The surface this nanobody covers is the exposed edge of a β-sheet, where a strand bearing several arginines runs beside a hydrophobic patch and a short loop containing a glutamate. It belongs to a bacterial protein of the protease inhibitor I42 family, and the sequence shown may be just one domain of it.

Target: MIDICLGERIRIRLPENATTGYRWAIDHVDQTLIETITTEPHYPSNAVGSGGEVEFIFQSKKIGSGEIALKHWRHWEGDSSITQRFLLHFNVRS

Starting nanobody: QVQLVESGGGLVQAGGSLRLSCTASGYTISELDVAWYRQAPGKERELVAAISIGGSTKYADSVKGRFTISRDNTKNTVSLQMDSLKPEDTAVYYCNAARDFFGKRVDVDFWGQGTQVTVSS

Co-folded model of the target and the binder:
Amino acid sequence: MIDICLGERIRIRLPENATTGYRWAIDHVDQTLIETITTEPHYPSNAVGSGGEVEFIFQSKKIGSGEIALKHWRHWEGDSSITQRFLLHFNVRS
Amino acid sequence: QVQLVESGGGLVQAGGSLRLSCTASGYTISELDVAWYRQAPGKERELVAAISIGGSTKYADSVKGRFTISRDNTKNTVSLQMDSLKPEDTAVYYCNAARDFFGKRVDVDFWGQGTQVTVSS
Repeated sequence: MIDICLGERIRIRLPENATTGYRWAIDHVDQTLIETITTEPHYPSNAVGSGGEVEFIFQSKKIGSGEIALKHWRHWEGDSSITQRFLLHFNVRS
Repeated sequence: QVQLVESGGGLVQAGGSLRLSCTASGYTISELDVAWYRQAPGKERELVAAISIGGSTKYADSVKGRFTISRDNTKNTVSLQMDSLKPEDTAVYYCNAARDFFGKRVDVDFWGQGTQVTVSS
């Protein structure tokens, strides 16, 4: 559980090797509390094809408690391909 | 609601000095990692200086020896002293405050609105 103030952004950084075909993706977010920021990924230290990190950015928009669930999978293989999960519980306060 | 407010920007002649301040409301700034970034028109926003919760500092090579970042926890501020200013320092300067969790896997941050610094020759 992390506590955040309304107006703060949550940035989640996860290791990812794009050459494997596995990607992190959103499994579930509480869309009434947070908004996904769709920005182009920035990988200042990463090389294409060798691995790196991916970022997910969320803007808080409403007071309350919720969660962000991310999954590491090959989307064309479905949920049976999930190798890792990331779960973050958060509380937004004024 | 959290707020960061930058102040101290303005117009200054080359070789002059300015002191920027970043004041937090809604947070105790001593509990945050604070950084100054700048962005000139048509360029990427770049790190200028940072101060960690523990007091460690970092500077961009282009400003080392000329700029000094410091905290004043009694005023809930972080300041950037800018000396020997050059025209290439002209930019909008932004304050950023962040907390991290889980070994920096998760960051939570907030930006100020920015303050213009213009250095004329």

Residues are numbered sequentially along each chain, not by an antibody scheme. All structures and effects on binding here are computed, not measured, and reflect how a structure prediction model judges the interface.

At the start, the binder's CDR3 loop lies along the sheet edge, with R105, D107 and D109 pairing backbone to backbone with target R13, R11 and R9. Each design makes replacements in the best one so far, called the incumbent.

## Design 1: A tryptophan at 108, with company

Problem: Binder V108 rests against target I4, E8 and I10, and F110 against target G7 and E8. Binder V106 only grazes the target, and G26 has no lasting contact. What does G26V/V106T/V108W/F110H do?

Solution: It brings a large predicted loss, and the binder cannot be placed reliably. Tryptophan may be too bulky for the valine's space, but any of the four replacements could contribute.

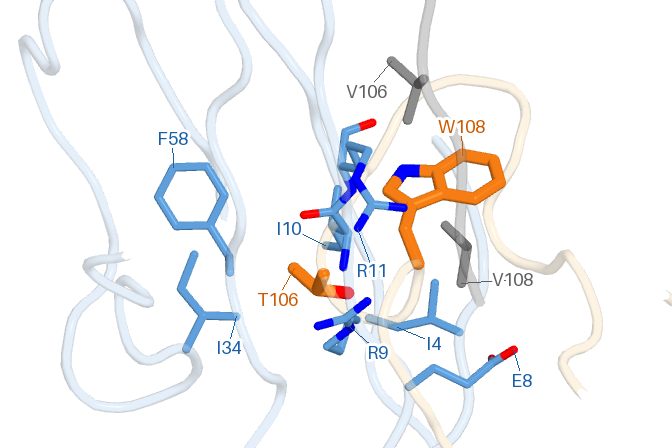
V108W and V106T laid onto the earlier pose near target I4, E8 and I10, with old side chains gray, new ones orange and target residues blue. The close-ups each come from a single predicted structure, whose polar contacts are dashed; the discussion ignores those that don't recur across predictions.

## Design 2: Moving the aromatic rings

Problem: Binder Y27 touches target C5 and hydrogen-bonds to E8, while binder F102 meets target I2 and L88. Binder R105 lies on target F86, and F110 on target G7 and E8. How does Y27E/F102W/R105Y/F110M fare?

Solution: The modelled interface deteriorates, leaving the pose uncertain. Repulsion between the new glutamate and target E8 is one possible cause among several.

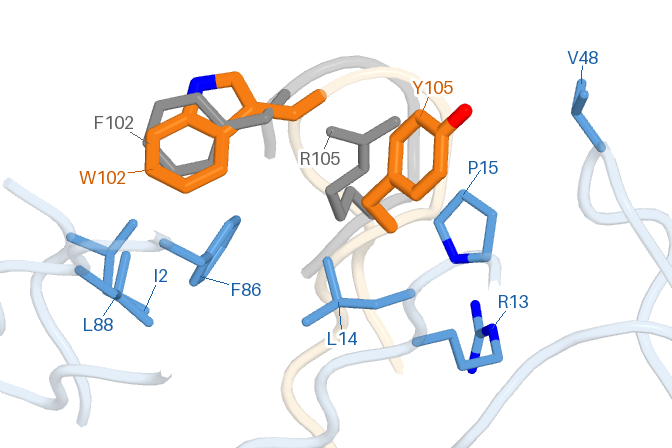
R105Y and F102W with target I2, R13, F86 and L88.

## Design 3: A hydroxyl at 101

Problem: Binder F101 sits against target I2. What happens when F101Y adds a hydroxyl to the ring?

Solution: A predicted gain makes this the new incumbent. The tyrosine keeps the contact and hydrogen-bonds to the backbone of target D3, while binder R105 adds a bond to the backbone of target R13. These polar links may account for the benefit.

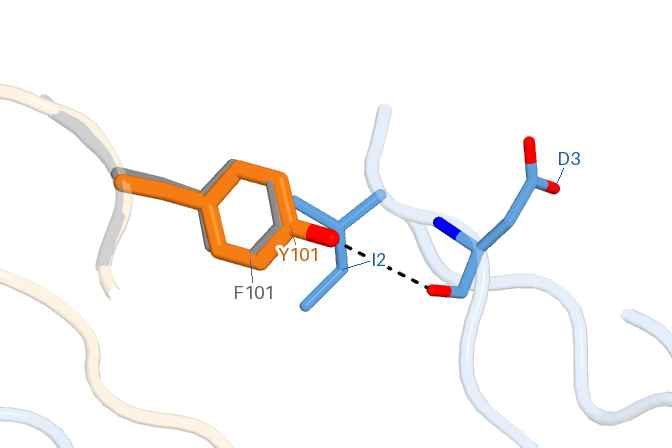
F101Y beside target I2 and D3.

## Design 4: Leucine at 105

Problem: Binder R105 pairs with target R13, makes a further hydrogen bond to its backbone and leans on target F86. What follows from R105L?

Solution: The modelled interface deteriorates sharply, and no dependable pose emerges. Leucine's side chain is shorter and cannot donate a hydrogen bond, so arginine's reach and polar tip probably help secure this end of the pairing.

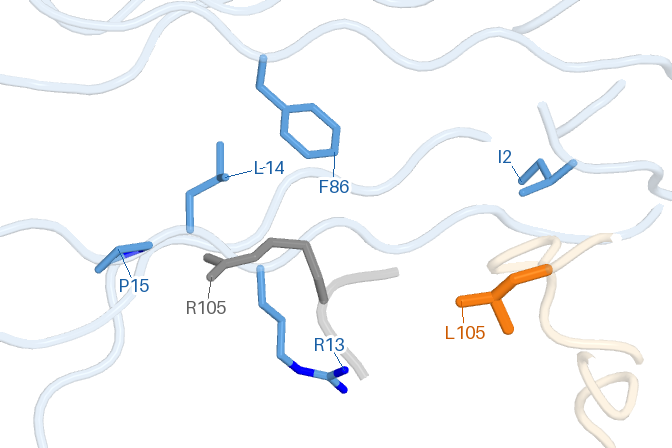
R105L laid onto the earlier pose near target R13, P15 and F86.

## Design 5: Phenylalanine at 109

Problem: In the incumbent, binder D109 holds target R9 through backbone hydrogen bonding. What comes of trading its charge for a ring with D109F?

Solution: The predicted gain is large, and D109F is carried forward. The backbone pairing survives, and the ring settles against target R9, R11 and E40, whose long side chains likely offer it a hydrocarbon platform. Nearby, binder D107 gains packing and a salt bridge with target R11.

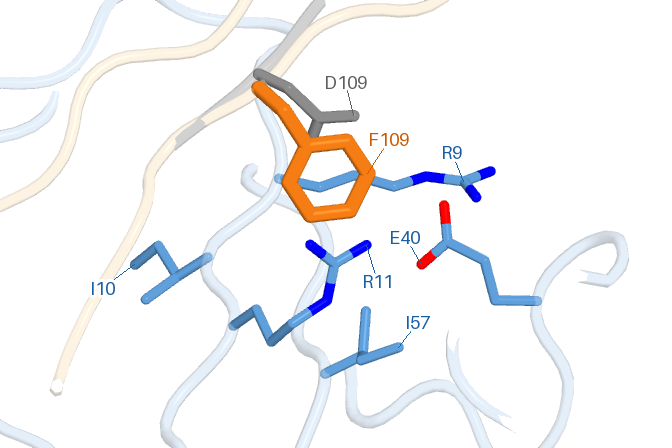
D109F among target R9, R11, E40 and I57.

## Design 6: Histidine at 101

Problem: Binder Y101 now contacts just target I2. How does a different ring, Y101H, compare?

Solution: This is a predicted loss. Histidine still touches target I2, and binder F109 even picks up target I57, so the contacts do not explain it. Perhaps a smaller, more polar ring is a poorer partner for isoleucine.

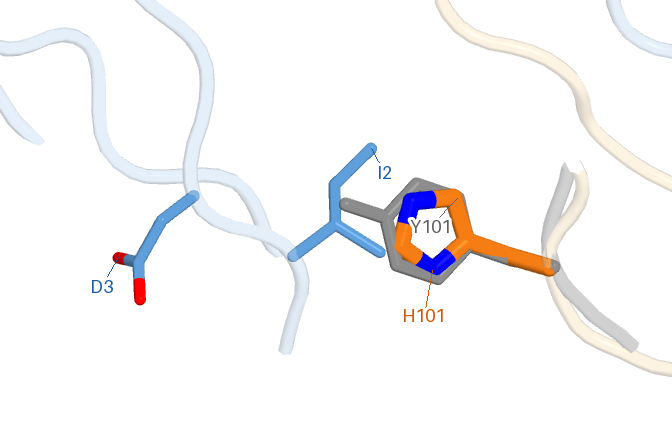
Y101H next to target I2 and D3.

## Design 7: Four replacements along CDR3

Problem: Binder Y101 meets target I2, and V106 now meets target F86 and L88. Binder F109 covers target R9, R11 and E40, with F110 on target G7 and E8. What does Y101P/V106L/F109N/F110I do?

Solution: A large predicted loss follows, with no trustworthy pose. Removing the ring at 109 is a plausible cause, and proline may distort the loop, but the effects cannot be separated.

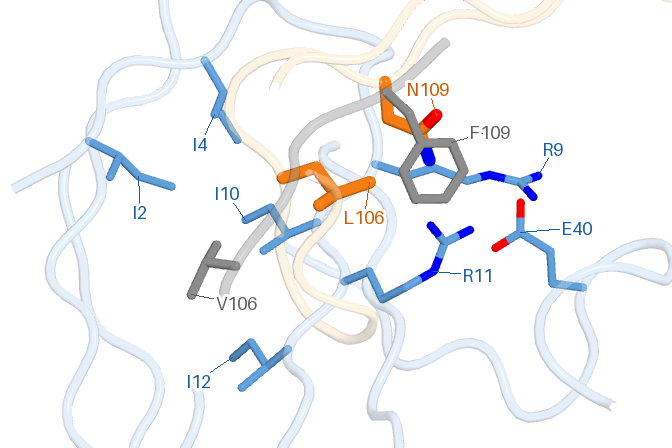
V106L and F109N laid onto the earlier pose near target I2, R9, R11 and E40.

## Design 8: Charges across the CDRs

Problem: Binder Y27 touches and hydrogen-bonds to target E8, and binder D107 forms salt bridges with target R11 and R13. Binder T28 and G54 make no persistent contact. Where does Y27R/T28S/G54D/D107E lead?

Solution: The modelled interface improves, and all four replacements enter the incumbent. Binder R27 touches target C5 and forms a salt bridge with E8, despite lying near the target's positive R93. Binder E107 keeps both bridges, S28 and D54 remain out of contact, and V2 gains a backbone bond to target L6. The new charge pair is an appealing explanation, though this design does not isolate it.

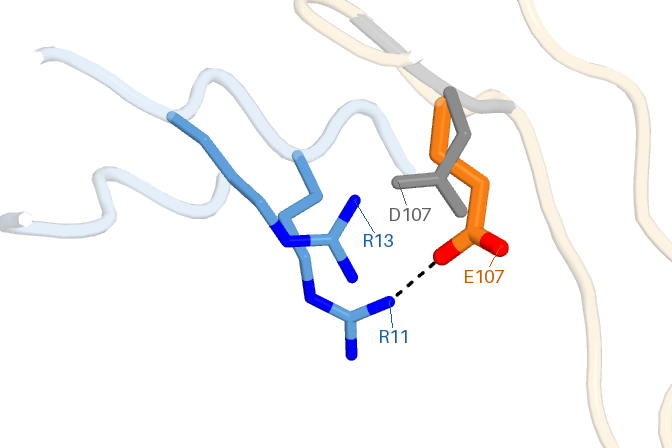
D107E with target R11 and R13.

## Design 9: Aspartate at 108

Problem: Binder V108 nestles against target I4 and E8. What is the effect of V108D, similar in size but charged?

Solution: The result is a large predicted loss, and the binder's placement becomes unreliable. A carboxylate here would probably have to shed water beside a hydrophobic isoleucine while facing another negative charge.

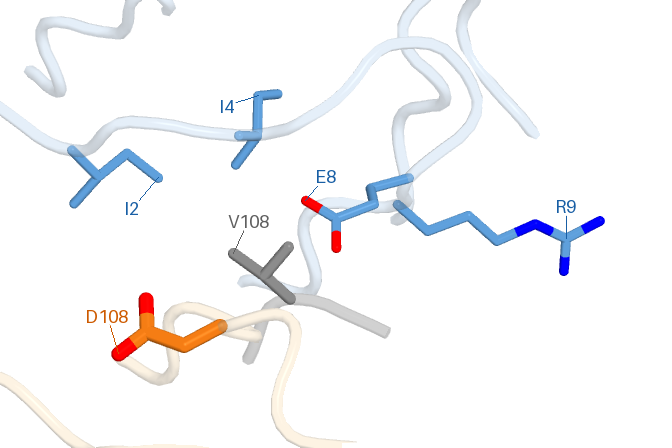
V108D near target I4, E8 and R9.

## Design 10: Phenylalanine at 99

Problem: Binder R99 hydrogen-bonds to the backbone of target D3 and forms a salt bridge with target E8. How does R99F fare?

Solution: The prediction hardly moves, so the incumbent stays. Phenylalanine only brushes those residues, while binder Y101 regains its bond to target D3 and V106 slips off target F86. The arginine's links may be dispensable, or partly made up by the tyrosine.

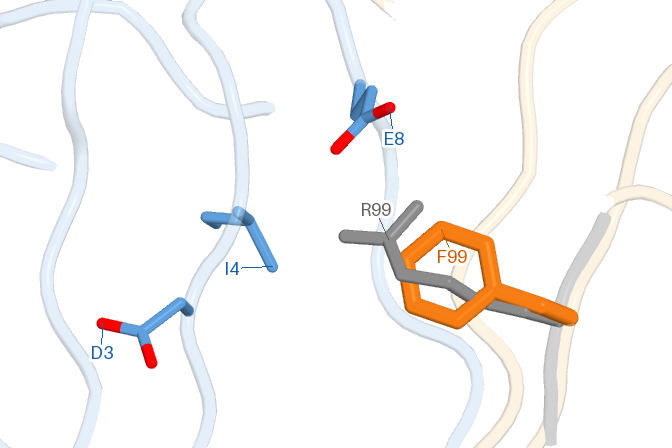
R99F beside target D3, I4 and E8.

## Design 11: Serine at 109

Problem: Binder F109 pairs with the backbone of target R9 and lies across target R9, R11, E40 and I57. What happens with F109S?

Solution: The modelled interface deteriorates greatly. Serine preserves the backbone pairing but none of the packing, and binder V2 loses its bond to target L6. Together with the earlier aspartate, this suggests that the position's value lies in the surface its side chain covers.

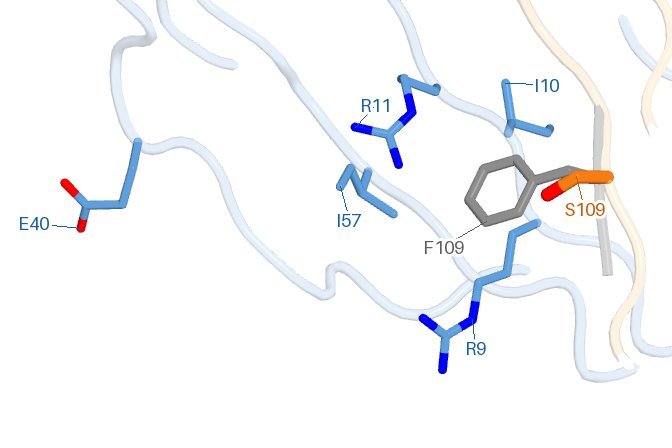
F109S among target R9, R11, E40 and I57.

## Design 12: Leucine at 110

Problem: Binder F110 rests on target E8. What does F110L change?

Solution: The modelled interface is about as good as before, and the incumbent stands. Leucine skims target G7 and E8, and binder E107 loses its salt bridge to target R13. Neither that bridge nor the ring seems essential.

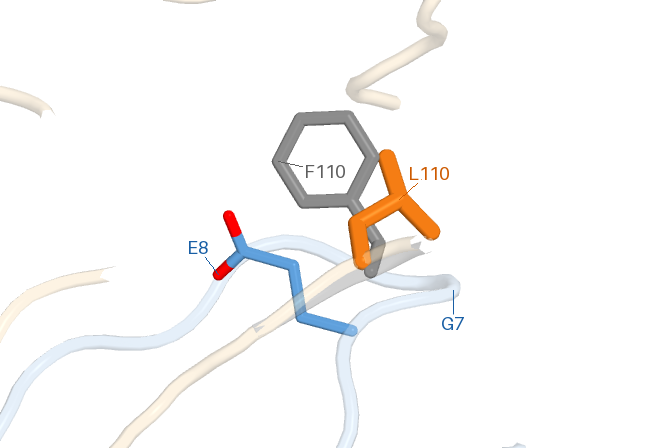
F110L next to target G7 and E8.

## Design 13: A charge reversal and three smaller side chains

Problem: Binder R27 forms a salt bridge with target E8, which binder F110 also touches. Binder Y101 meets target I2, and V106 meets target F86 and L88. How does R27E/Y101M/V106A/F110L compare?

Solution: It produces a large predicted loss. Binder E27 puts a negative charge near target E8, and A106 no longer reaches target F86 or L88. Binder M101 keeps target I2, though F102 loses it, and L110 makes only glancing contact. Since F110L alone is neutral, repulsion and lost hydrophobic packing are the likelier causes, in unknown shares.

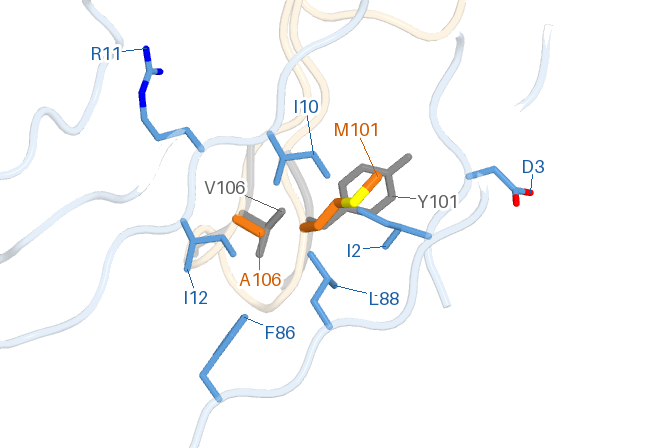
V106A and Y101M with target I2, I12, F86 and L88.

## Design 14: Isoleucine at 101

Problem: The ring of binder Y101 lies against target I2. What if Y101I puts a branched aliphatic side chain there?

Solution: There is no clear predicted gain or loss, and tyrosine stays. Isoleucine makes the same contact, suggesting that hydrophobic surface can serve here without being aromatic.

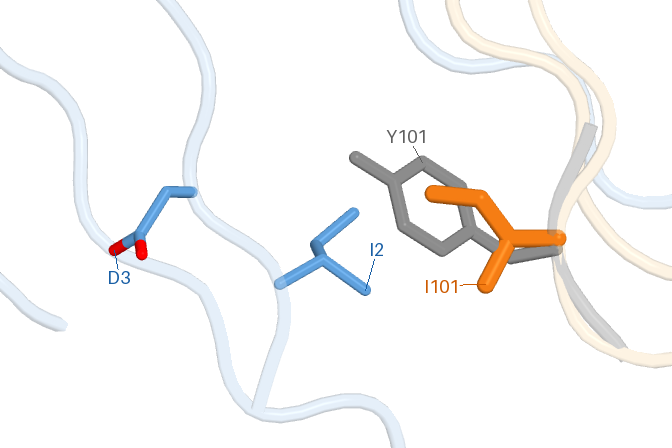
Y101I beside target I2 and D3.

## Design 15: Phenylalanine at 101

Problem: With binder Y101 still on target I2, Y101F restores the starting residue. What does it do in this setting?

Solution: The prediction is essentially level, and the incumbent remains. Phenylalanine also touches target I2. The hydroxyl's earlier advantage seems to depend on context, which fits the absence of its bond to target D3 in the present incumbent.

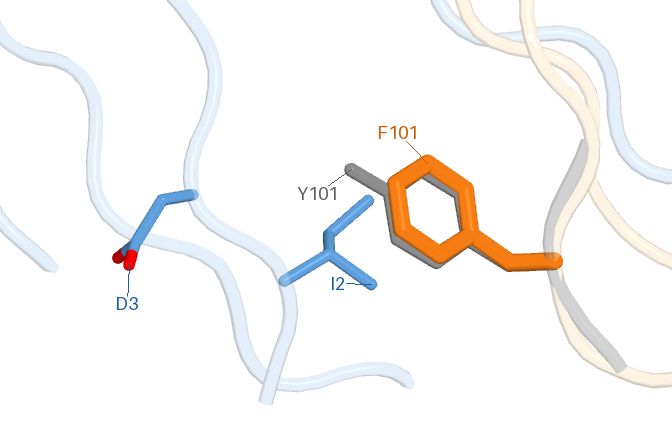
Y101F with target I2 and D3.

## Design 16: Threonine at 27

Problem: Binder R27 touches target C5 and bridges to E8, but also sits near the like charge of target R93. How does the uncharged R27T fare?

Solution: The modelled interface deteriorates. Threonine makes no stable contact, and binder V2 loses its backbone bond to target L6. Arginine's reach and salt bridge appear to outweigh any repulsion.

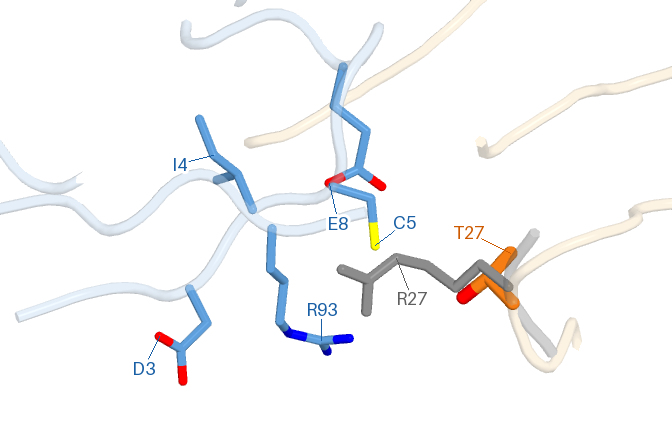
R27T near target C5, E8 and R93.

## Design 17: Arginine at 108

Problem: Binder V108 touches both the hydrophobic I4 and the acidic E8 of the target. What does a positive charge, V108R, bring?

Solution: The predicted loss is large. The arginine retains that packing and bonds to target E8 and the D3 backbone, but binder R99 loses those very links, and F102 comes off target L88. The long side chain seems to take over existing interactions while crowding its neighbours.

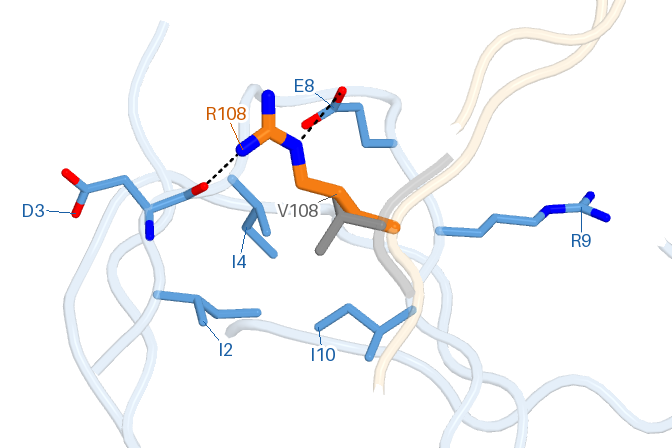
V108R among target D3, I4, E8 and I10.

## Design 18: Tryptophan at 107

Problem: Binder E107 pairs with the backbone of target R11 and forms salt bridges with target R11 and R13. What comes of E107W?

Solution: The modelled interface holds roughly steady, and glutamate is retained. Tryptophan keeps the pairing and lies against both arginines, while binder R105 loses its extra bond to target R13. Packing apparently compensates for the missing polar links.

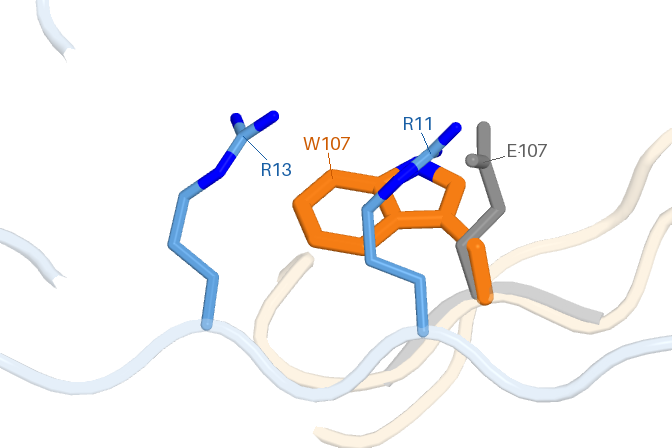
E107W with target R11 and R13.

## The best design and its lessons

Design 8 is the best overall, carrying Y27R/T28S/G54D/F101Y/D107E/D109F. It shows a large predicted gain over the start, and its interface is modelled with confidence.

Final nanobody: QVQLVESGGGLVQAGGSLRLSCTASGRSISELDVAWYRQAPGKERELVAAISIDGSTKYADSVKGRFTISRDNTKNTVSLQMDSLKPEDTAVYYCNAARDYFGKRVEVFFWGQGTQVTVSS

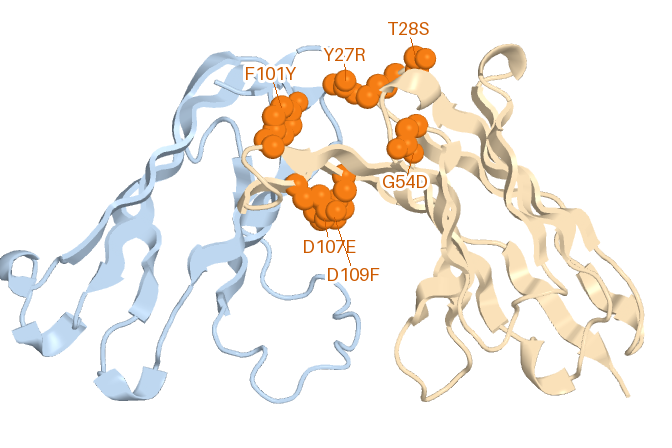
The final complex, with the target pale blue, the binder pale orange and side chains that differ from the start as orange spheres.

The predictions favor a CDR3 that extends the target's sheet, pairing binder positions 105, 107 and 109 with target R13, R11 and R9. Along that strand, the clearest preferences are phenylalanine at 109, spread over the stems of the target's charged side chains, and arginine at 105. Position 107 accepts either an acid or a broad ring facing the target's arginines.

Between these, the predictions favor compact, hydrophobic valine at binder 108, against target I4. Binder V106 and F102 cover the target's patch of I2, F86 and L88, though neither is tested alone. At binder 27, a long positive side chain reaching target E8 is preferred. The binder's framework adds Y37, R45 and W111 around target Y43, contacts that no design probes.

There is more freedom at binder 99 and 110, and at 101, where tyrosine, phenylalanine and isoleucine end up comparable. The replacements to avoid, on these predictions, are a charge of either sign at 108, a small polar residue at 109, leucine at 105, histidine at 101, and threonine or probably an acid at 27.